The binder covers a patch of beta strands, neighbouring loops and a small helical segment on Complex I intermediate-associated protein 30 (CIA30) from Cognatiyoonia koreensis. This surface mixes aromatic and other greasy side chains with glycines and positively charged groups.

Target sequence: MLLEDFSDGAERRWQYLSDRVMGGVSDGGAVIGQEDGARFALLAGDVSTANNGGFIQLRRDLVTALPANSTGLEMTVRGRNGPYFVHLRTRDTRRPWQFYQAQFPTSEGWTDVALTWADFSAKGRGLTATLAPTDIVSIGLVAYGRDHAAEVAIRSITVTQD

The starting design is a 90-residue minibinder that meets the target with three helices.

Starting sequence: QLPPSMSPAERIEYAKKRVAAINRWIGIVEKRLAKIDEDSEEAEDLRDLLEELEELKRRYEEEGDEENDEEFFIFGMYIAALLKEEEEEQ

This is the structural model for those sequences.
């Protein structure tokens, strides 16, 4: 199932956020680009842990629950200075600081990356280890936790099903 | 070769900076909590967040090192999302 191809409306579906709103000094941004007839999102910039910051991210809400028989995500990505992270949040309103995280590598060319639901780790205390795909409410692309020149692009997100 | 670990003096300064940031975050959460319906799900979540922030602060005061940093970044990202929402509500 195609989830995201960055077609029309992508700028409204995806929101950029950095540590600047909390006093951090990361200097980045996101753009929707086009190459060889395909659109993509680029998340790039200097991530700095100074001033107790250390992240830039690009996040999208899901309006429709993922299929219960979904097995994970397949993404077409490229970039430098990885690794980068996918953050998934769920309907658990008791712990809004909790998420599920999977790391993925990049290379300078477009590469397909497959992440199963089992590849995601629960982050934040008290979160169940089991990720239920029907509970997912947002997907984030994140660069965080160290000083680096982040550069990561994504041109498709497909939900895998068996 | 891994970078050298922090000296004792650097650990003290590191812990102080983290505690100061957490205190600022507690203030942000408290200000938002004062503006919303106290019986709402958001208010319940923010009260739980305050408990977690106080616990993280205690851990930095006891153990002034980077072992707590993953949780620090997790909370930082949520605080940033909260502040972004407030900007959009205005």
């Amino acid at each position: 199932m195609l989830l995201e191809d960055f077609s029309d409306g992508a700028e409204r579906r995806w929101q950029y956020l950095s540590d600047r709103v909390m006093g951090g000094v990361s200097d980045g941004g996101a753009v929707i680009g086009q190459e060889d007839g395909a659109r993509f999102a680029l998340l790039a910039g200097d991530v700095s842990t100074a001033n107790n910051g250390g992240f830039i991210q690009l996040r999208r809400d899901l309006v429709t629950a993922l299929p219960a028989n979904s097995t994970g995500l397949e993404m077409t990505v490229r970039g430098r200075n990885g690794p980068y992270f996918v953050h998934l949040r769920t309907r658990d309103t008791r712990r809004p600081w909790q998420f599920y995280q999977a790391q993925f590598p990049t290379s300078e060319g477009w590469t397909d990356v497959a992440l199963t639901w089992a590849d995601f780790s629960a982050k934040g205390r008290g979160l169940t280890a089991t990720l239920a795909p029907t509970d997912i409410v947002s997907i984030g692309l994140v660069a965080y936790g160290r000083d680096h020149a982040a550069e990561v692009a994504i041109r498709s997100i497909t939900v895998t099903q068996d | 070769q891994l970078p050298p670990s922090m000296s004792p003096a650097e650990r003290i300064e590191y812990a102080k900076k983290r505690v100061a940031a957490i205190n600022r975050w507690i203030g942000i959460v408290e200000k938002r909590l004062a503006k919303i319906d106290e019986d709402s799900e958001e208010a319940e979540d923010l009260r739980d967040l305050l408990e977690e922030l106080e616990e993280l602060k205690r851990r930095y005061e006891e153990e002034g090192d980077e072992e707590n940093d993953e949780e620090f970044f997790i909370f930082g990202m949520y605080i940033a999302a909260l502040l972004k929402e407030e900007e959009e509500e205005q």

All structures and effects on binding here are a prediction model's estimates, not measurements. Each trial alters the best design so far and is compared with it.

Problem: What does p.Gly76Met do in the binder's third helix?

Solution: Predicted binding is much stronger, and the change is kept. Glycine only grazes the target's Met22 and Phe55, whereas methionine rests against both and against Gly53. The binder's Ile79 also gains contact with Met22. The flexible, greasy side chain probably fills an empty space, and methionine generally suits a helix better than glycine.

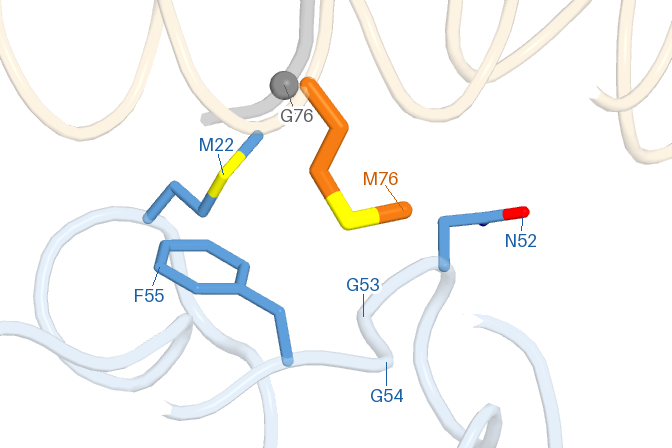
p.Gly76Met near the target's Met22, Gly53 and Phe55, with the old side chain gray, the new one orange and target residues blue. In every panel, a dashed line is a polar contact in that particular model; a bond that most other predictions lack is treated as absent in the text.

Problem: How does p.Lys84Phe fare, farther along that helix?

Solution: Predicted binding is about the same, so lysine stays. Both side chains lie against the target's Leu17. Phenylalanine also reaches its Gln15, which gains a hydrogen bond from the binder's Glu88, but these additions bring no clear benefit.

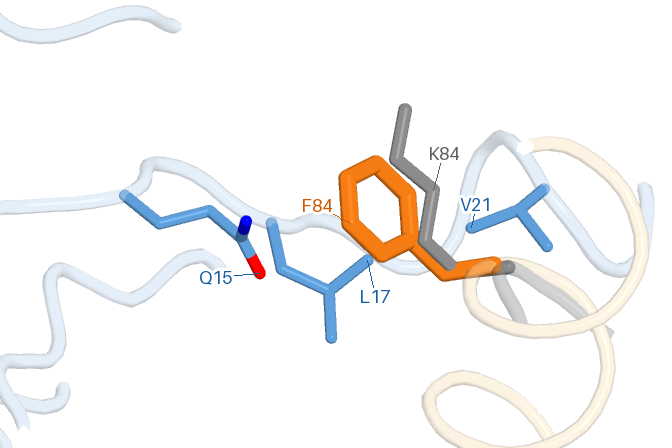
p.Lys84Phe with the target's Gln15, Leu17 and Val21.

Problem: What follows from p.Ala80Val, also in the third helix?

Solution: The design is far inferior by the score. Alanine sits against the target's Met22 and Phe55, while the valine version cannot be placed on the target with confidence. Crowding by the branched side chain is plausible, but there are no reliable contacts to confirm it.

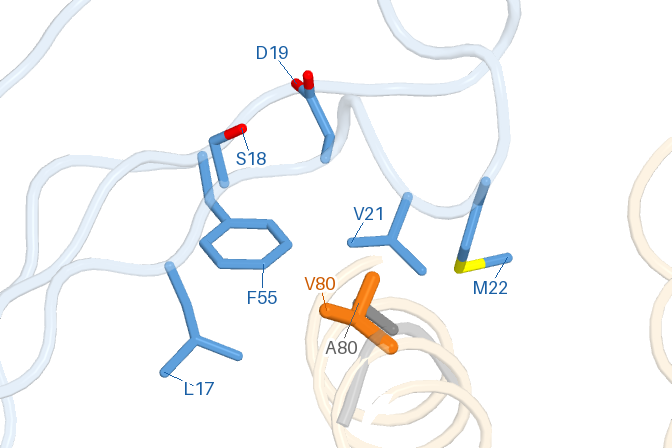
p.Ala80Val with the target's Leu17, Val21, Met22 and Phe55.

Problem: What is the effect of p.Glu70Gln in the third helix?

Solution: Predicted binding weakens. Glutamate lies along the target's Lys123 and forms a salt bridge with it. Glutamine has a similar shape but no charge and hardly meets that lysine, which suggests the charge pairing matters.

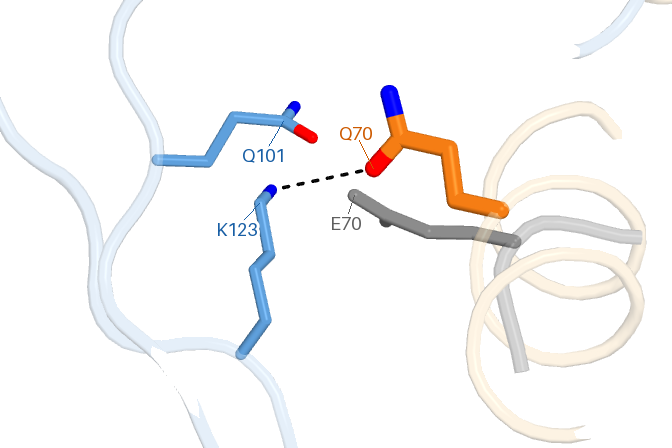
p.Glu70Gln with the target's Gln101 and Lys123.

Problem: How does p.Ile74Leu, a swap of isomers in the same helix, turn out?

Solution: It is inferior by the score. Isoleucine touches the target's Trp97, Phe99 and Lys123, while leucine keeps Lys123 and trades the other two for Tyr144. The binder's Asp48 and Glu52 gain contacts, but its Phe72 loses the target's Asn52. With size unchanged, shape is the likely cause.

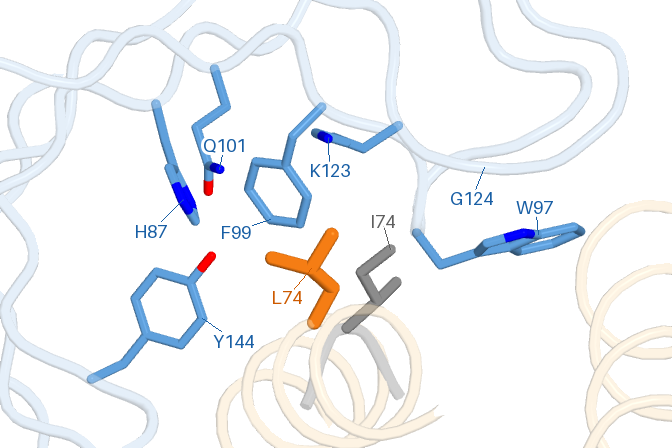
p.Ile74Leu among the target's Trp97, Phe99, Lys123 and Tyr144.

Problem: What happens with p.Ala80Leu?

Solution: Predicted binding is much weaker. As with valine, no trustworthy arrangement of the complex emerges. Leucine is greasy and comfortable in helices, so bulk seems the likelier problem where alanine meets the target's Met22 and Phe55.

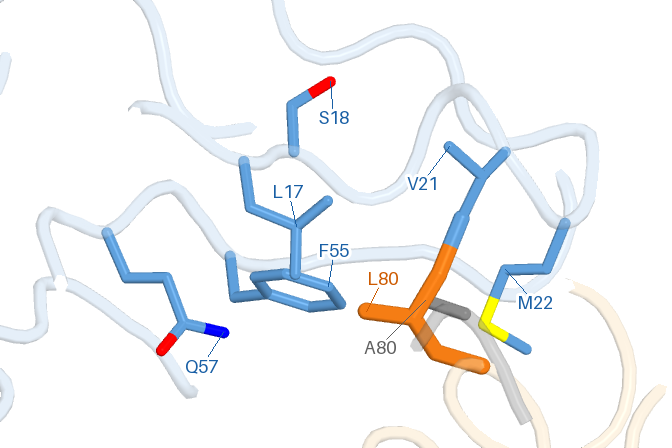
p.Ala80Leu with the target's Leu17, Val21, Met22 and Phe55.

Problem: And p.Leu83Ser, one helical turn farther on?

Solution: This design is far inferior by the score. Leucine covers the target's Val21 and Met22, but serine reaches only Val21. The small polar side chain probably leaves this greasy spot poorly covered, and a new contact between the binder's Met76 and the target's Gly54 does not compensate.

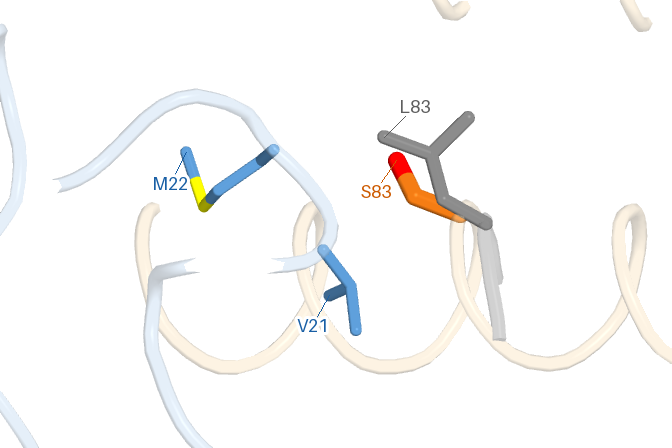
p.Leu83Ser beside the target's Val21 and Met22.

Problem: What comes of p.Gln1Glu/p.Leu49Val, at the binder's N-terminus and in its second helix?

Solution: The pair gives weaker predicted binding. Position 1 has no lasting target contact in either form, and both leucine and valine at 49 touch the target's Trp97. The contacts do not explain the drop, and neither change is tested alone.

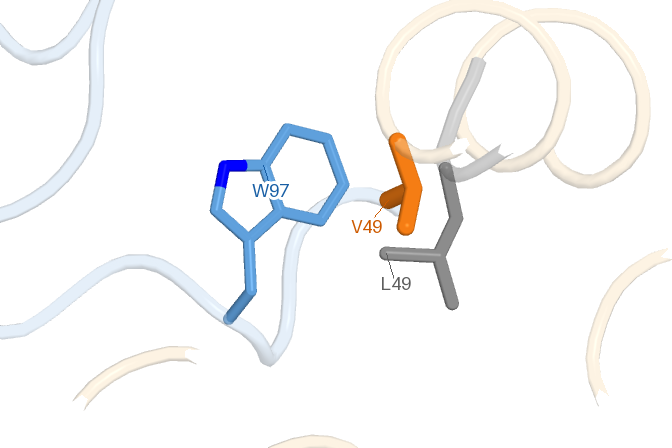
p.Leu49Val beside the target's Trp97.

Problem: How does the second helix respond to p.Asp45Asn?

Solution: Predicted binding is stronger, and asparagine joins Met76 in the best design so far. Aspartate touches the target's Pro96. Asparagine keeps that contact, adds Arg94 and forms a hydrogen bond to the backbone of Thr93. Its amide can donate a hydrogen bond, which aspartate cannot, and this may suit the loop.

Elsewhere, the binder's Phe73 gains the target's Gly54 and its Ala80 gains Leu17, while its Asp48 loses a salt bridge with Arg95. The benefit may therefore involve a wider resettling of the interface.

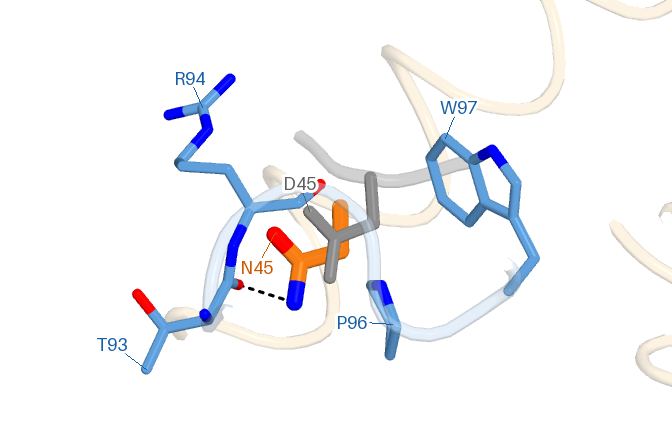
p.Asp45Asn with the target's Thr93, Arg94, Pro96 and Trp97.

Problem: What does p.Glu88Asp do near the binder's C-terminus?

Solution: The two designs are about level by the score, and glutamate stays. Neither side chain holds a steady contact with the target, so shortening it while keeping the charge presumably disturbs little.

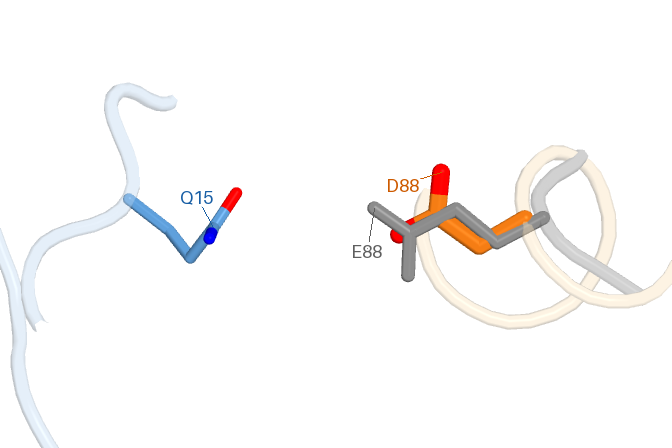
p.Glu88Asp with the target's Gln15.

Problem: What is the result of p.Ala80Arg?

Solution: Predicted binding is far weaker. Alanine now sits against the target's Leu17 and Phe55, and the arginine version has no dependable placement. A long, charged side chain is probably hard to house in this close, greasy setting.

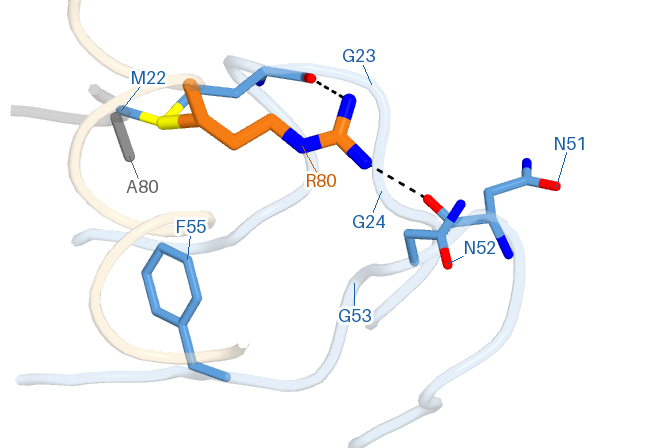
p.Ala80Arg with the target's Met22, Asn52, Gly53 and Phe55.

Problem: How does p.Ala80Val fare now that the binder carries Asn45?

Solution: It is inferior by the score, though less severely than before. This time the complex can be modelled: valine keeps the target's Phe55, loses Leu17 and picks up Val21 and Met22. The binder's Glu88 also forms a hydrogen bond to the target's Gln15. Despite those gains, the extra bulk may keep the helix from seating as well.

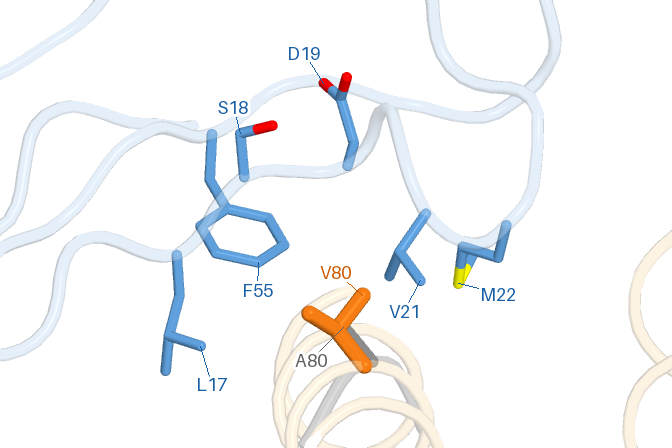
p.Ala80Val in the Asn45 design, with the target's Leu17, Val21, Met22 and Phe55.

Problem: What does p.Tyr78Leu bring to the third helix?

Solution: It brings much weaker predicted binding. Tyrosine lies against the target's Pro96 and Trp97, while leucine leaves Pro96 and touches Trp97, Gln98 and Phe99. The binder's Ile74 and Phe75 both lose Trp97, although its Asn45 and Asp48 gain it. The flat ring, a good partner for proline and tryptophan, may help organize the packing around this loop.

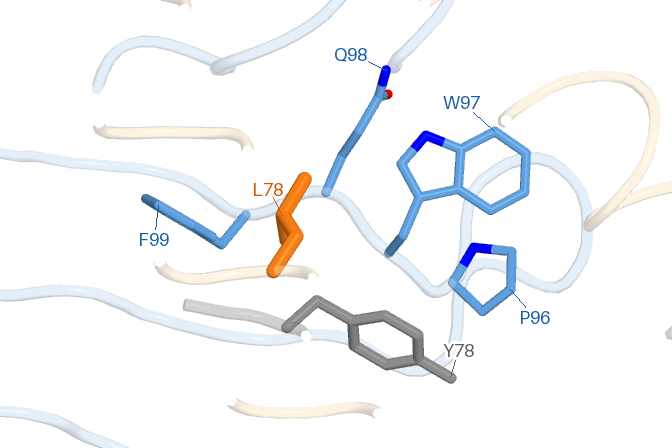
p.Tyr78Leu with the target's Pro96, Trp97, Gln98 and Phe99.

Problem: How do p.Ile74Tyr/p.Phe75Arg work out as neighbours in that helix?

Solution: Together they are inferior by the score. Tyrosine at 74 keeps the target's Phe99 and Lys123 but, like leucine earlier, gives up Trp97 and gains Tyr144. Arginine at 75 still touches Trp97, with a charged side chain in place of a greasy ring. Either change could be responsible, and new contacts from the binder's Asp48 and Glu52 to Trp97 do not make up the loss.

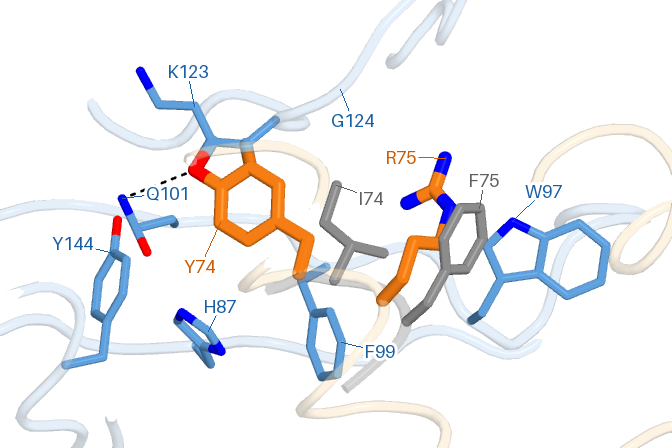
p.Ile74Tyr/p.Phe75Arg with the target's Trp97, Phe99, Lys123 and Tyr144.

Problem: What happens with p.Gln1Thr/p.Met76Ser?

Solution: Predicted binding is weaker. Position 1 still makes no stable contact. Serine at 76 retains the target's Met22 but loses Gly53 and Phe55. That fits the earlier comparison with glycine, though the paired change prevents firm attribution.

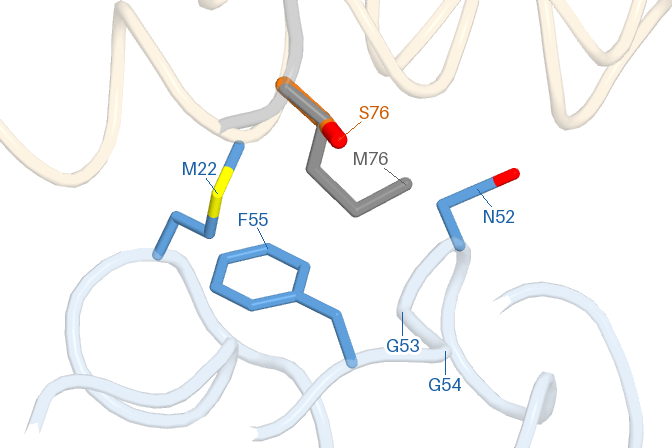
p.Met76Ser with the target's Met22, Gly53 and Phe55.

Problem: What is the effect of p.Met77Arg, in the third helix?

Solution: The design is far inferior by the score. Methionine nestles among the target's Phe55, His87, Val142 and Tyr144. Arginine keeps only Phe55 and brings its positive charge close to the target's Arg89. Lost packing and repulsion probably both contribute.

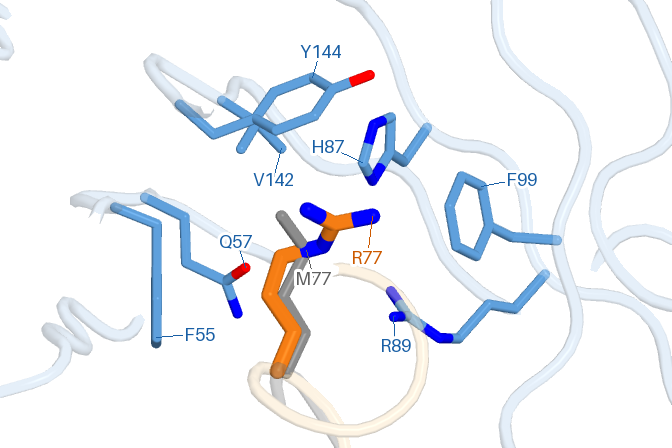
p.Met77Arg with the target's Phe55, His87, Arg89, Val142 and Tyr144.

Problem: How does p.Phe73Tyr/p.Met77Phe turn out, a helical turn apart?

Solution: Predicted binding is stronger, and both changes enter the best design so far. Tyrosine at 73 keeps the contacts with the target's Gly54, Tyr144 and Gly145, and adds a hydrogen bond to the backbone of Gly53. Phenylalanine at 77 retains all of methionine's partners and also reaches the target's Phe99. A hydroxyl meeting the loop and a ring filling an aromatic pocket are both plausible gains, but this trial cannot separate them.

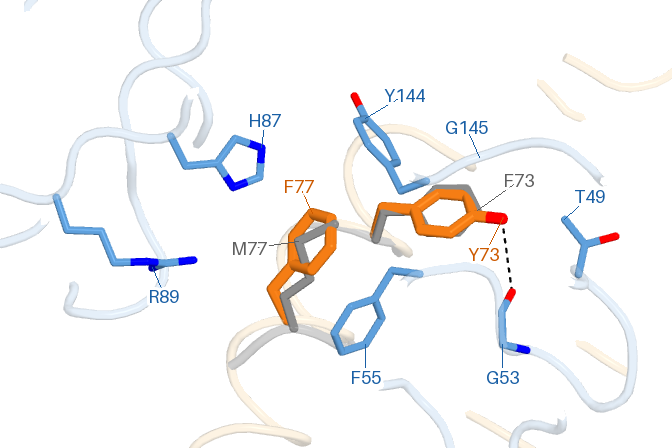
p.Phe73Tyr/p.Met77Phe with the target's Gly53, Phe55, His87, Tyr144 and Gly145.

Problem: What does p.Gln1Asn do on its own?

Solution: Predicted binding is essentially unchanged, so glutamine stays. Neither amide makes a persistent contact with the target from this end of the chain.

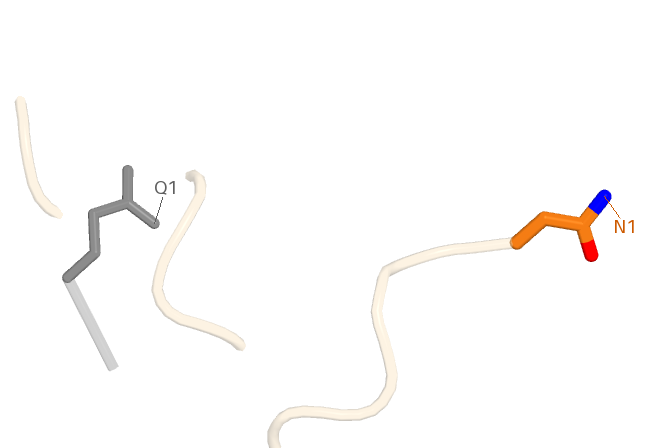
p.Gln1Asn, with the old binder laid onto the new pose and no target residue near enough to be drawn.

The best design overall carries p.Asp45Asn/p.Phe73Tyr/p.Gly76Met/p.Met77Phe. Its predicted binding is much stronger than that of the starting design, and its interface is modelled with confidence.

Final sequence: QLPPSMSPAERIEYAKKRVAAINRWIGIVEKRLAKIDEDSEEAENLRDLLEELEELKRRYEEEGDEENDEEFYIFMFYIAALLKEEEEEQ

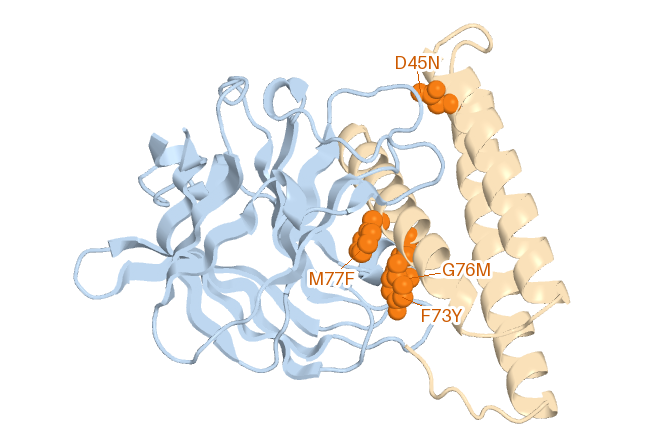
The whole final complex, with the target pale blue, the binder pale orange and side chains that differ from the start as orange spheres.

The predictions favor a binder whose third helix carries the interface with closely fitted greasy side chains. Methionine at 76 covers the target's Met22, Gly53 and Phe55, and leucine at 83 covers Val21 and Met22. Position 77 suits an uncharged, greasy side chain in the pocket around the target's Phe55, His87 and Tyr144, with Phe77 and Tyr73 favored as a pair. Position 80 does best as a small alanine. Around the target's Trp97, the preferred arrangement keeps the binder's Ile74 and Tyr78, supported by its Leu49 and Phe75, which were only altered in pairs.

Polar contacts frame this core. The binder's Glu70 supplies a negative charge for the target's Lys123. Asparagine is favored over aspartate at 45, where it still lies against the target's Arg94 and Pro96 in the final model, although the hydrogen bond to Thr93 is no longer seen. The untested first helix contacts the target's Asn52 and Met22.

The predictions argue against bulk at binder position 80, positive charge at 77, very small side chains at 76 or 83, and giving up the charge at 70 or the ring at 78. The single changes tried at 1, 84 and 88 make little difference.